# Substitutions in a minibinder for PTS sugar transporter subunit IIA

Target, PTS sugar transporter subunit IIA from Pseudomonadota: MLSDISKLLSPERALFVQELESKKRVFDTLASLLSKKQTQLDKDTIFDSLIEREKLGSTTLGCGIAIPRARVPISKPYAALLVLKQGIDLETPDKKPVSVFLVLLLPESTPEYYSEMIANLMRKISSRPVAEELSEISEPQIAVNYLETLLLPEKAA

Starting binder: MSEEERQEIQLKQYVMRKLQKKIARKRAKIKRYRKEGEPQQKIDELKQTIEDFKAAQRLSYRQILEIMGAAGDYDPAVLAVMRSILEANR

Predicted structure:
């Protein structure tokens, strides 16, 4: 259960695109990235779960970042990354376009553990220029490695 | 070692090298910002990014060791080159 989360995100679930025209298109793209063989859920199920969670309250964090998420019947968490060169206006309080979408599929079991993981991630992202750095990185392999360091507790080498 | 494992190691090596180039660019930007009198907060953000990139390099190196260890197939020359990147950042 407390398995190494280094496989939470992988380059095959990371995508850099110039722009997307709507929030619906963003969530469709996120669901497509997450519907890889390892998650064992089809795209439409994932899309519906993400939309149902979003209706309960926006998952935008500010500073150009959103963390869409849903609890689904899976055995371990999965993530995907979508970076838009041209951010999309989601009417956030800080009025910054959202250019980074880090989506999480979470197991329905042990909800406190995943809530703490998300809170820790939000804290680290809020203290860093993550949207700007991801835009400059623009390569899935590098972006995944950078984000993985933010997801893990800092330890001495 | 499987072809997938070999390719994964090669990708992590690529990532470590690219991050080293990005670190060098950030260090040059810090020098320029100091000379131009930019606010300390902008310099501190660059320093934080450099530290995050160094942590990413250490993570990639650990992952290379894990792949080699699981396969029972260590390559000391690859590890020495990758370790030298980490040492250059001390």
């Amino acid at each position: 259960m407390l398995s190494d989360i280094s496989k939470l995100l992988s380059p095959e679930r990371a995508l850099f695109v110039q722009e997307l025209e709507s929030k619906k298109r963003v969530f469709d793209t996120l669901a497509s990235l997450l519907s890889k063989k390892q998650t064992q859920l089809d795209k439409d199920t994932i899309f519906d779960s993400l939309i149902e969670r979003e209706k309960l309250g926006s998952t935008t964090l500010g500073c150009g970042i959103a963390i869409p998420r849903a609890r689904v019947p899976i055995s371990k968490p999965y993530a995907a990354l979508l970076v838009l060169k041209q951010g999309i206006d989601l009417e956030t309080p800080d009025k910054k376009p959202v250019s980074v979408f880090l989506v999480l599929l979470l197991p329905e079991s042990t909800p406190e553990y995943y809530s703490e993981m998300i809170a820790n991630l939000m804290r680290k992202i809020s203290s860093r220029p993550v949207a700007e750095e991801l835009s400059e990185i623009s390569e899935p392999q590098i972006a995944v490695n950078y984000l993985e360091t933010l997801l893990l507790p800092e330890k001495a080498a | 070692m499987s072809e997938e494992e070999r390719q994964e190691i090669q990708l992590k090596q690529y990532v470590m090298r690219k991050l080293q180039k990005k670190i060098a660019r950030k260090r040059a930007k810090i020098k320029r910002y100091r000379k131009e009198g930019e606010p300390q907060q902008k310099i501190d953000e660059l320093k934080q990014t450099i530290e995050d990139f160094k942590a990413a390099q250490r993570l990639s190196y650990r992952q290379i060791l894990e792949i080699m260890g699981a396969a029972g197939d260590y390559d000391p020359a690859v590890l020495a080159v990758m370790r030298s990147i980490l040492e250059a950042n001390r």

All structures and binding effects here are computational predictions, not experimental measurements.

## Candidate 1

What do A56H and A71D, in the binder's second helix, do to the starting design?

Result: The candidate is predicted to bind far more weakly, so the starting design remains the template, the best design so far. A56 lies against target N145 and hydrogen-bonds to it through the backbone, while A71 has no lasting contact. The candidate cannot be placed reliably on the target, leaving the cause open.

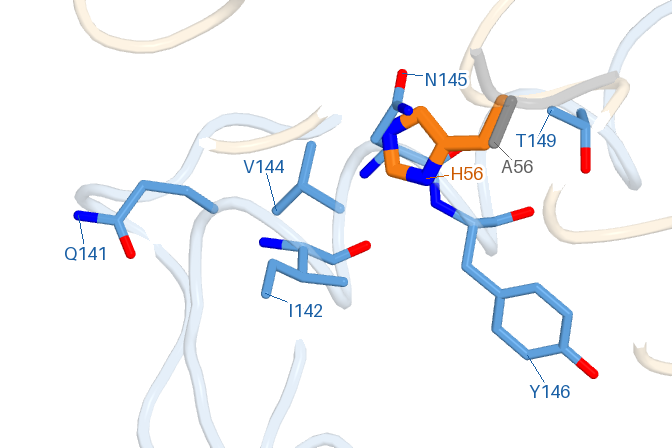
A56H overlaid on the template's pose near target N145 and Y146, with the old side chain gray, the new one orange and target residues blue. Here and below, any dashes link polar atoms that lie close in one sampled model; the description keeps to bonds found in a majority of the models.

## Candidate 2

How do D52H, A55F, Q57E and R58E fare in the same helix?

Result: The predicted effect is strongly negative, with no dependable binding position. Binder D52 forms a salt bridge with target R128, which a mostly neutral histidine would probably lose. Phenylalanine also adds bulk where A55 meets target T149.

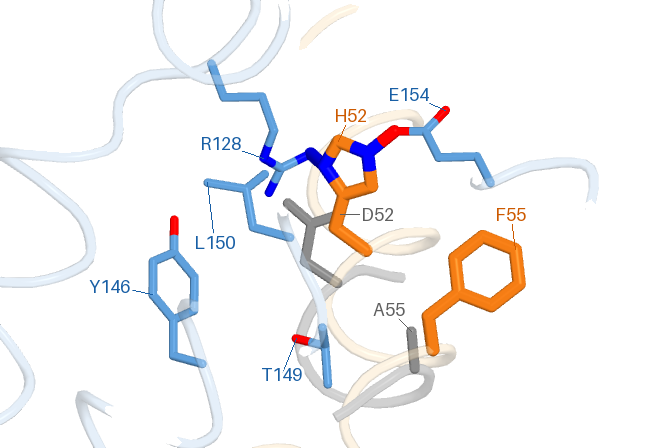
D52H and A55F with target R128, Y146 and T149.

## Candidate 3

What follows from K18N, T49D, R58F and S60T?

Result: They are predicted to diminish binding sharply, and placement becomes uncertain. Binder K18, in the first helix, pairs with target E139, and T49 hydrogen-bonds to target E133. Removing a positive charge and adding a negative one may suit these glutamates poorly.

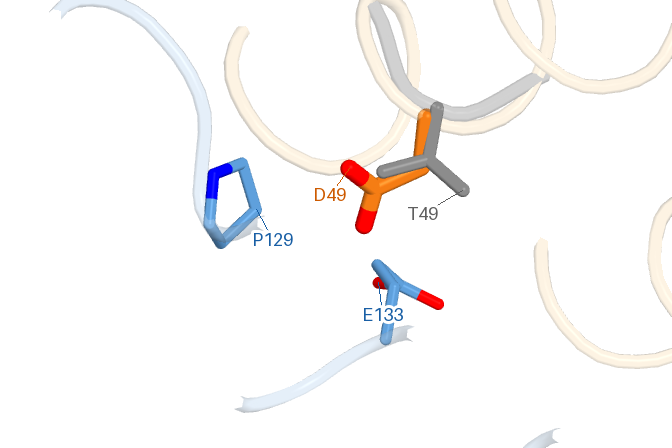
T49D overlaid on the template's pose beside target P129 and E133.

## Candidate 4

What happens with L19A, D52E, F53W and Q57E?

Result: Much weaker binding is predicted, without a trustworthy arrangement of the complex. Binder L19 rests on target I142, and F53 on target I137 and Y146. Shrinking one while enlarging the other could spoil this hydrophobic fit. D52E keeps its charge but lengthens the side chain facing target R128.

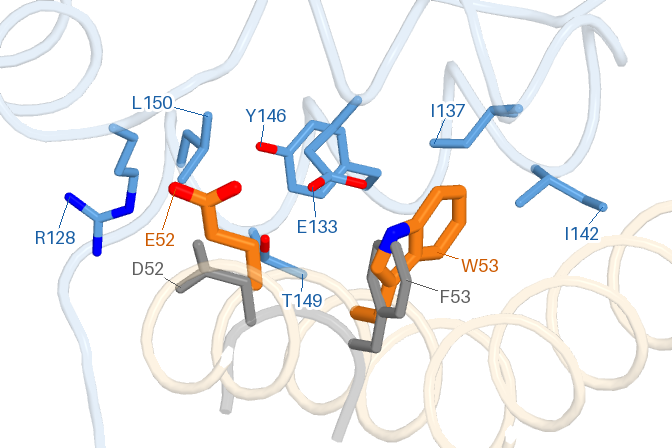
D52E and F53W overlaid on the template's pose near target R128, I137 and Y146.

## Candidate 5

How does the binder respond to L11Y and A56M?

Result: It is predicted to bind far more weakly. L11, in the first helix, only grazes target Q141, and A56 adjoins target N145. Both side chains grow, but with no reliable complex to inspect, the contacts do not explain the loss.

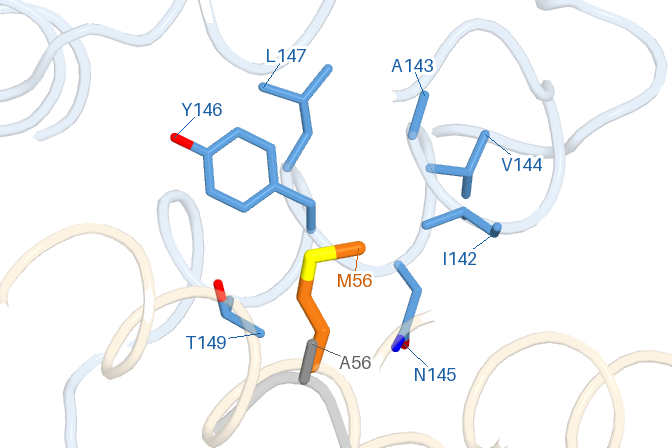
A56M overlaid on the template's pose near target N145, Y146 and T149.

## Candidate 6

What is the effect of L11F, K26D, L59S and S60F?

Result: Predicted binding falls steeply, and no clear placement emerges. Binder K26 forms salt bridges with target E133 and E136, which aspartate would be expected to repel. S60F also removes the hydroxyl that hydrogen-bonds to target N145.

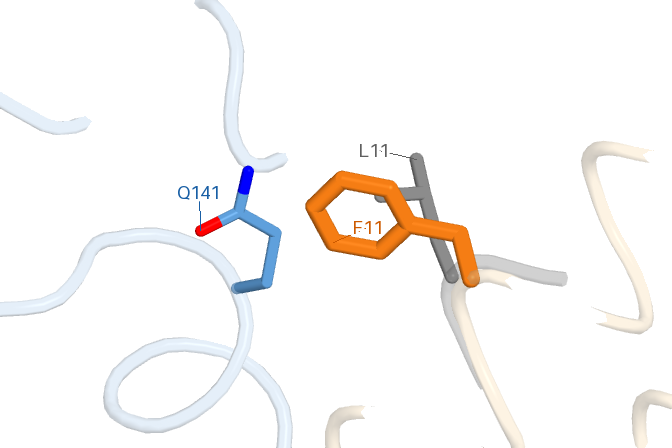
L11F overlaid on the template's pose beside target Q141.

## Candidate 7

Where do K26V, T49H, R58H and L59Q lead?

Result: The predicted effect is heavily negative, and the binder's position is unresolved. Valine cannot reproduce K26's salt bridges, and glutamine makes position 59 polar where leucine leans on target E148 and L152. Either might contribute.

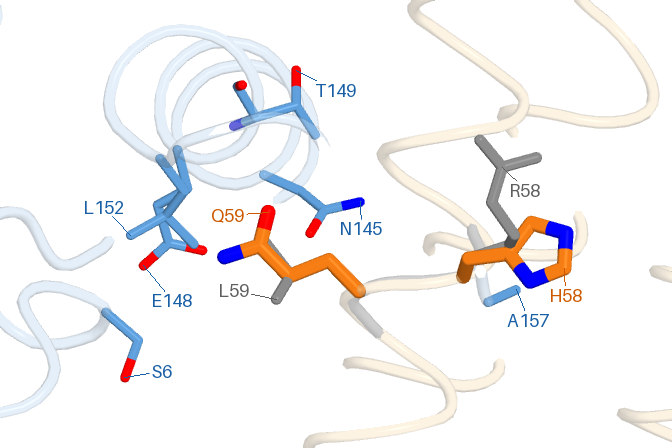
L59Q and R58H overlaid on the template's pose near target E148, L152 and A157.

## Candidate 8

What do Y14E and S60T do together?

Result: The pair is predicted to diminish binding greatly, leaving no credible docking. Binder Y14, in the first helix, lies against target E139 and hydrogen-bonds to it, so a glutamate here plausibly brings repulsion. S60T keeps a hydroxyl but adds a branch beside target N145.

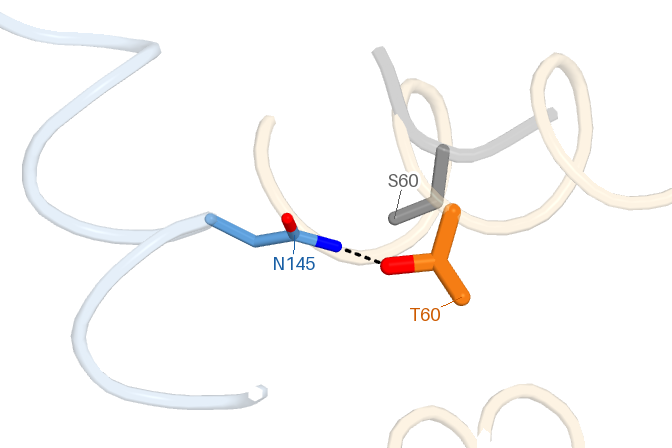
S60T beside target N145.

## Candidate 9

How do A56S and R58H compare with the template?

Result: This candidate is predicted to bind much more weakly and has no dependable placement. Serine adds just a hydroxyl near target N145, while histidine shortens the side chain that touches target A157. These contacts offer little explanation for so large a drop.

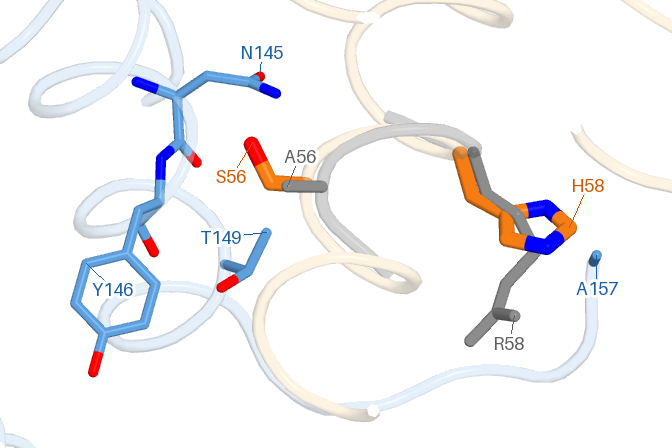
A56S and R58H overlaid on the template's pose near target N145 and A157.

## Candidate 10

What comes of L19F, K22F, I23M and A56G?

Result: The predicted effect is strongly negative, with the complex left uncertain. Binder L19 and K22 both touch target I142, and I23 has no steady contact. Glycine tends to destabilize helices and might loosen the stretch facing target N145, though its role is not isolated.

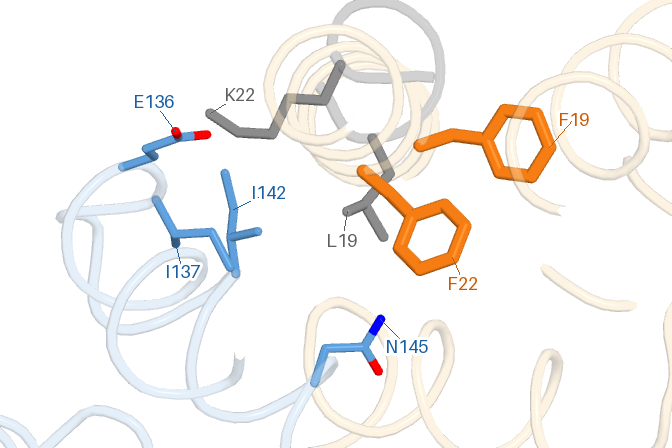
K22F and L19F overlaid on the template's pose near target I137 and I142.

## Candidate 11

What changes with D52V and Q57S?

Result: Predicted binding is far weaker, and the binder cannot be positioned with confidence. Binder Q57 only brushes target N145, whereas D52 touches target Y146 and pairs with R128. Losing that salt bridge seems the likelier cause.

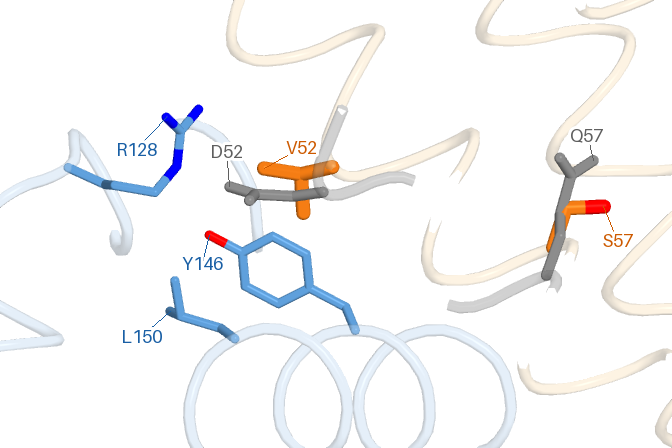
D52V and Q57S with target R128, Y146 and L150.

## Candidate 12

How do Q48L, R58Q, L59I and S60F perform?

Result: They are predicted to diminish binding severely, with no reliable docking. Leucine replaces the polar Q48 against target R128, and phenylalanine replaces S60's hydrogen bond to target N145 with a bulky ring. These polar neighbors may be poor partners for greasy side chains.

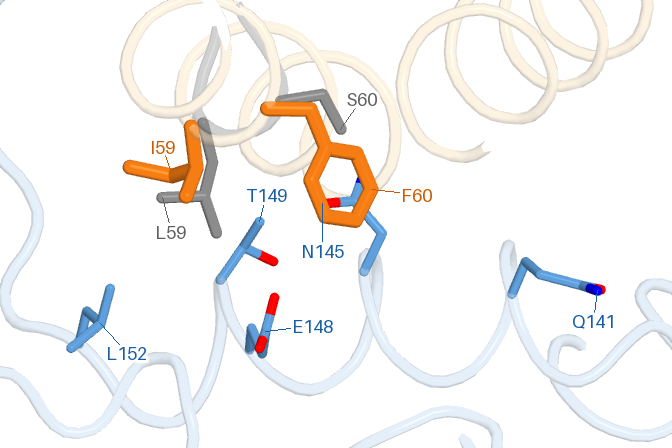
L59I and S60F overlaid on the template's pose near target N145, E148 and L152.

## Candidate 13

What do K22F and V81F do?

Result: The candidate is predicted to bind more tightly and becomes the template. Binder F22 touches target I137 and I142, as lysine did, and its nonpolar ring probably suits these isoleucines better. Position 81, in the third helix, has no steady contact before or after, though an indirect effect is possible. K22F also appeared in candidate 10, so the accompanying substitutions evidently matter.

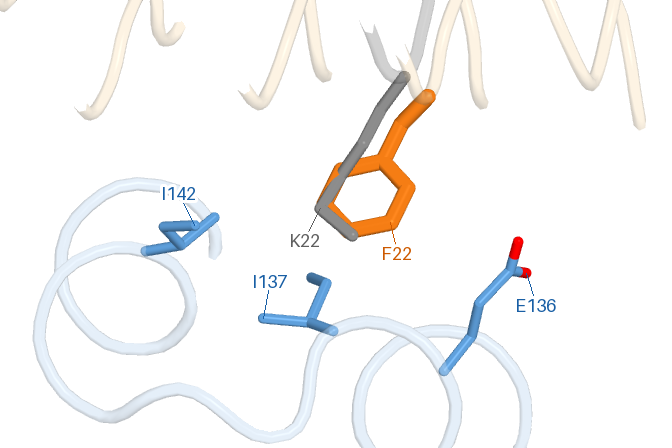
K22F with target E136, I137 and I142.

## Candidate 14

How does this template respond to K18F, F53W, R58I and R62E?

Result: The predicted effect is sharply negative, and placement is unreliable. K18F removes the salt bridge to target E139, and tryptophan may crowd target I137 and Y146. Neither R58 nor R62 contacts the target consistently in this template.

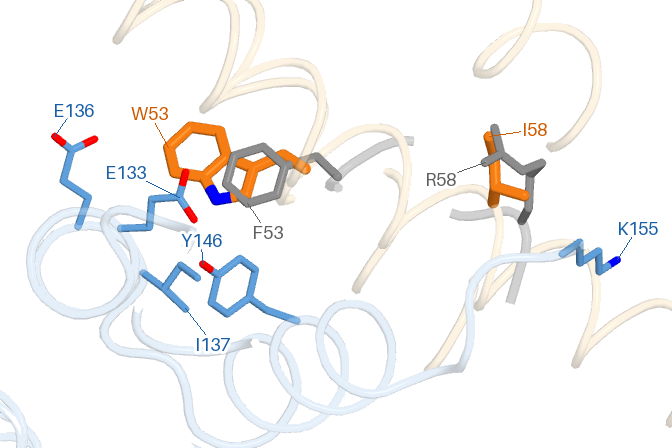
F53W and R58I with target residues including I137, Y146 and K155.

## Candidate 15

What about K18Y with T49M?

Result: Much weaker binding is predicted, with no convincing complex. Tyrosine might still cover target I142 but cannot form a salt bridge with E139, and methionine puts a longer, nonpolar chain by target E133. Every K18 replacement so far accompanies a loss, suggesting that its charge matters.

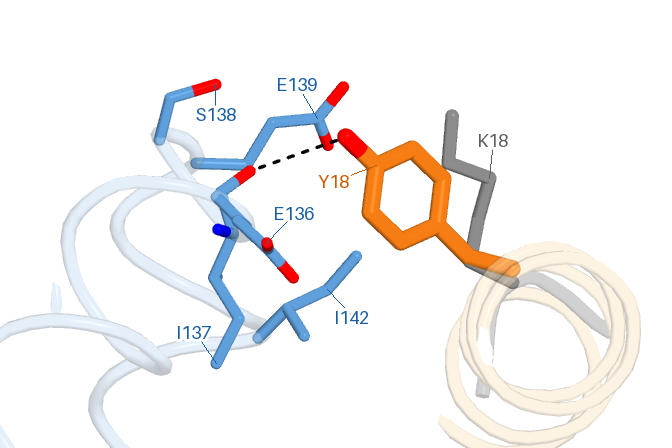
K18Y with target I137, E139 and I142.

## Candidate 16

What happens when L19F, I23M, F53L and A56H are combined?

Result: They are predicted to boost binding, and this candidate becomes the template. The binder shifts on the target. Position 19 leaves target I142 for N145, Y146 and T149, while position 53 gives up I137 and Y146 and only skims T149. H56 keeps contact with target N145, reaches T149 and hydrogen-bonds to E148. M23, like the isoleucine before it, has no steady contact.

Binder F22 moves from the target isoleucines to E133 and Y146, Y14 gains target I142, and V15 loses target Q141. The smaller L53 may make room for the new rings, which could explain why A56H and L19F fare differently here than in candidates 1 and 10. No substitution can be credited alone.

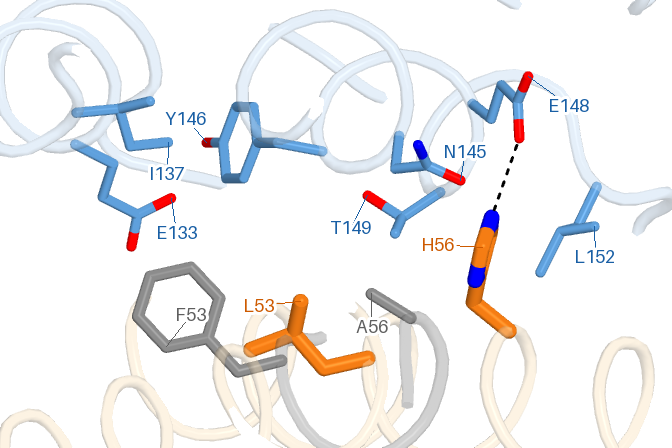
A56H and F53L with target N145, Y146, E148 and T149.

## Candidate 17

What is the effect of L11A, V15F, E45D and L59A?

Result: The candidate is predicted to bind far more weakly and lacks a reliable placement. Alanine trims binder L11, which now rests on target Q141, and phenylalanine may be too large where V15 meets target N145. E45D shortens the reach toward target S127 and R128. L59 has only a marginal contact with target L152 to lose.

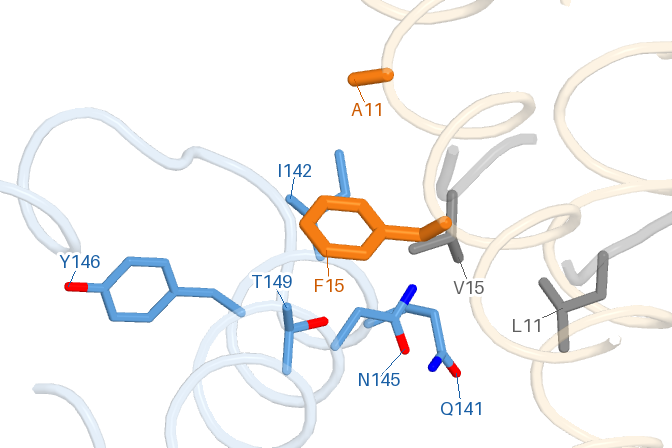
V15F and L11A with target Q141, I142 and N145.

## What this target wants from a binder

Candidate 16 is the best overall. It carries L19F, K22F, I23M, F53L, A56H and V81F, and is predicted to bind far more tightly than the starting design, with a confidently modelled interface.

Final binder: MSEEERQEIQLKQYVMRKFQKFMARKRAKIKRYRKEGEPQQKIDELKQTIEDLKAHQRLSYRQILEIMGAAGDYDPAVLAFMRSILEANR

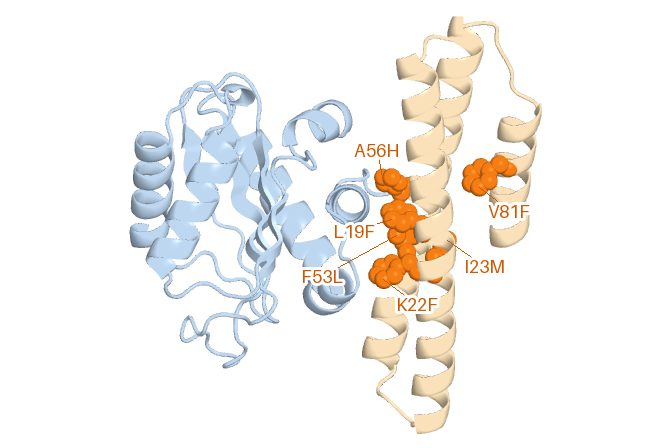
The final complex, with the target pale blue, the binder pale orange and side chains that differ from the start as orange spheres.

The predictions favor an aromatic center: binder F19 and F22 against target Y146, with H56 hydrogen-bonding to target E148. These work as a set with the smaller leucine at 53.

Around that center, they favor complementary charges. Binder K18 pairs with target E139, R25 and K26 with E136, and K29 with E132, while the acidic D52 pairs with target R128. Hydroxyls supply hydrogen bonds, from binder Y14 to target E139 and from T49 to target R128 and E133. Binder L11 and V15 add modest nonpolar contacts along target Q141 and N145.

The predictions disfavor acids at binder positions 14, 26 and 49, loss of the charge at 18, replacement of D52 or S60, and tryptophan at 53. Each was tried only alongside other substitutions, so these cautions remain inferences.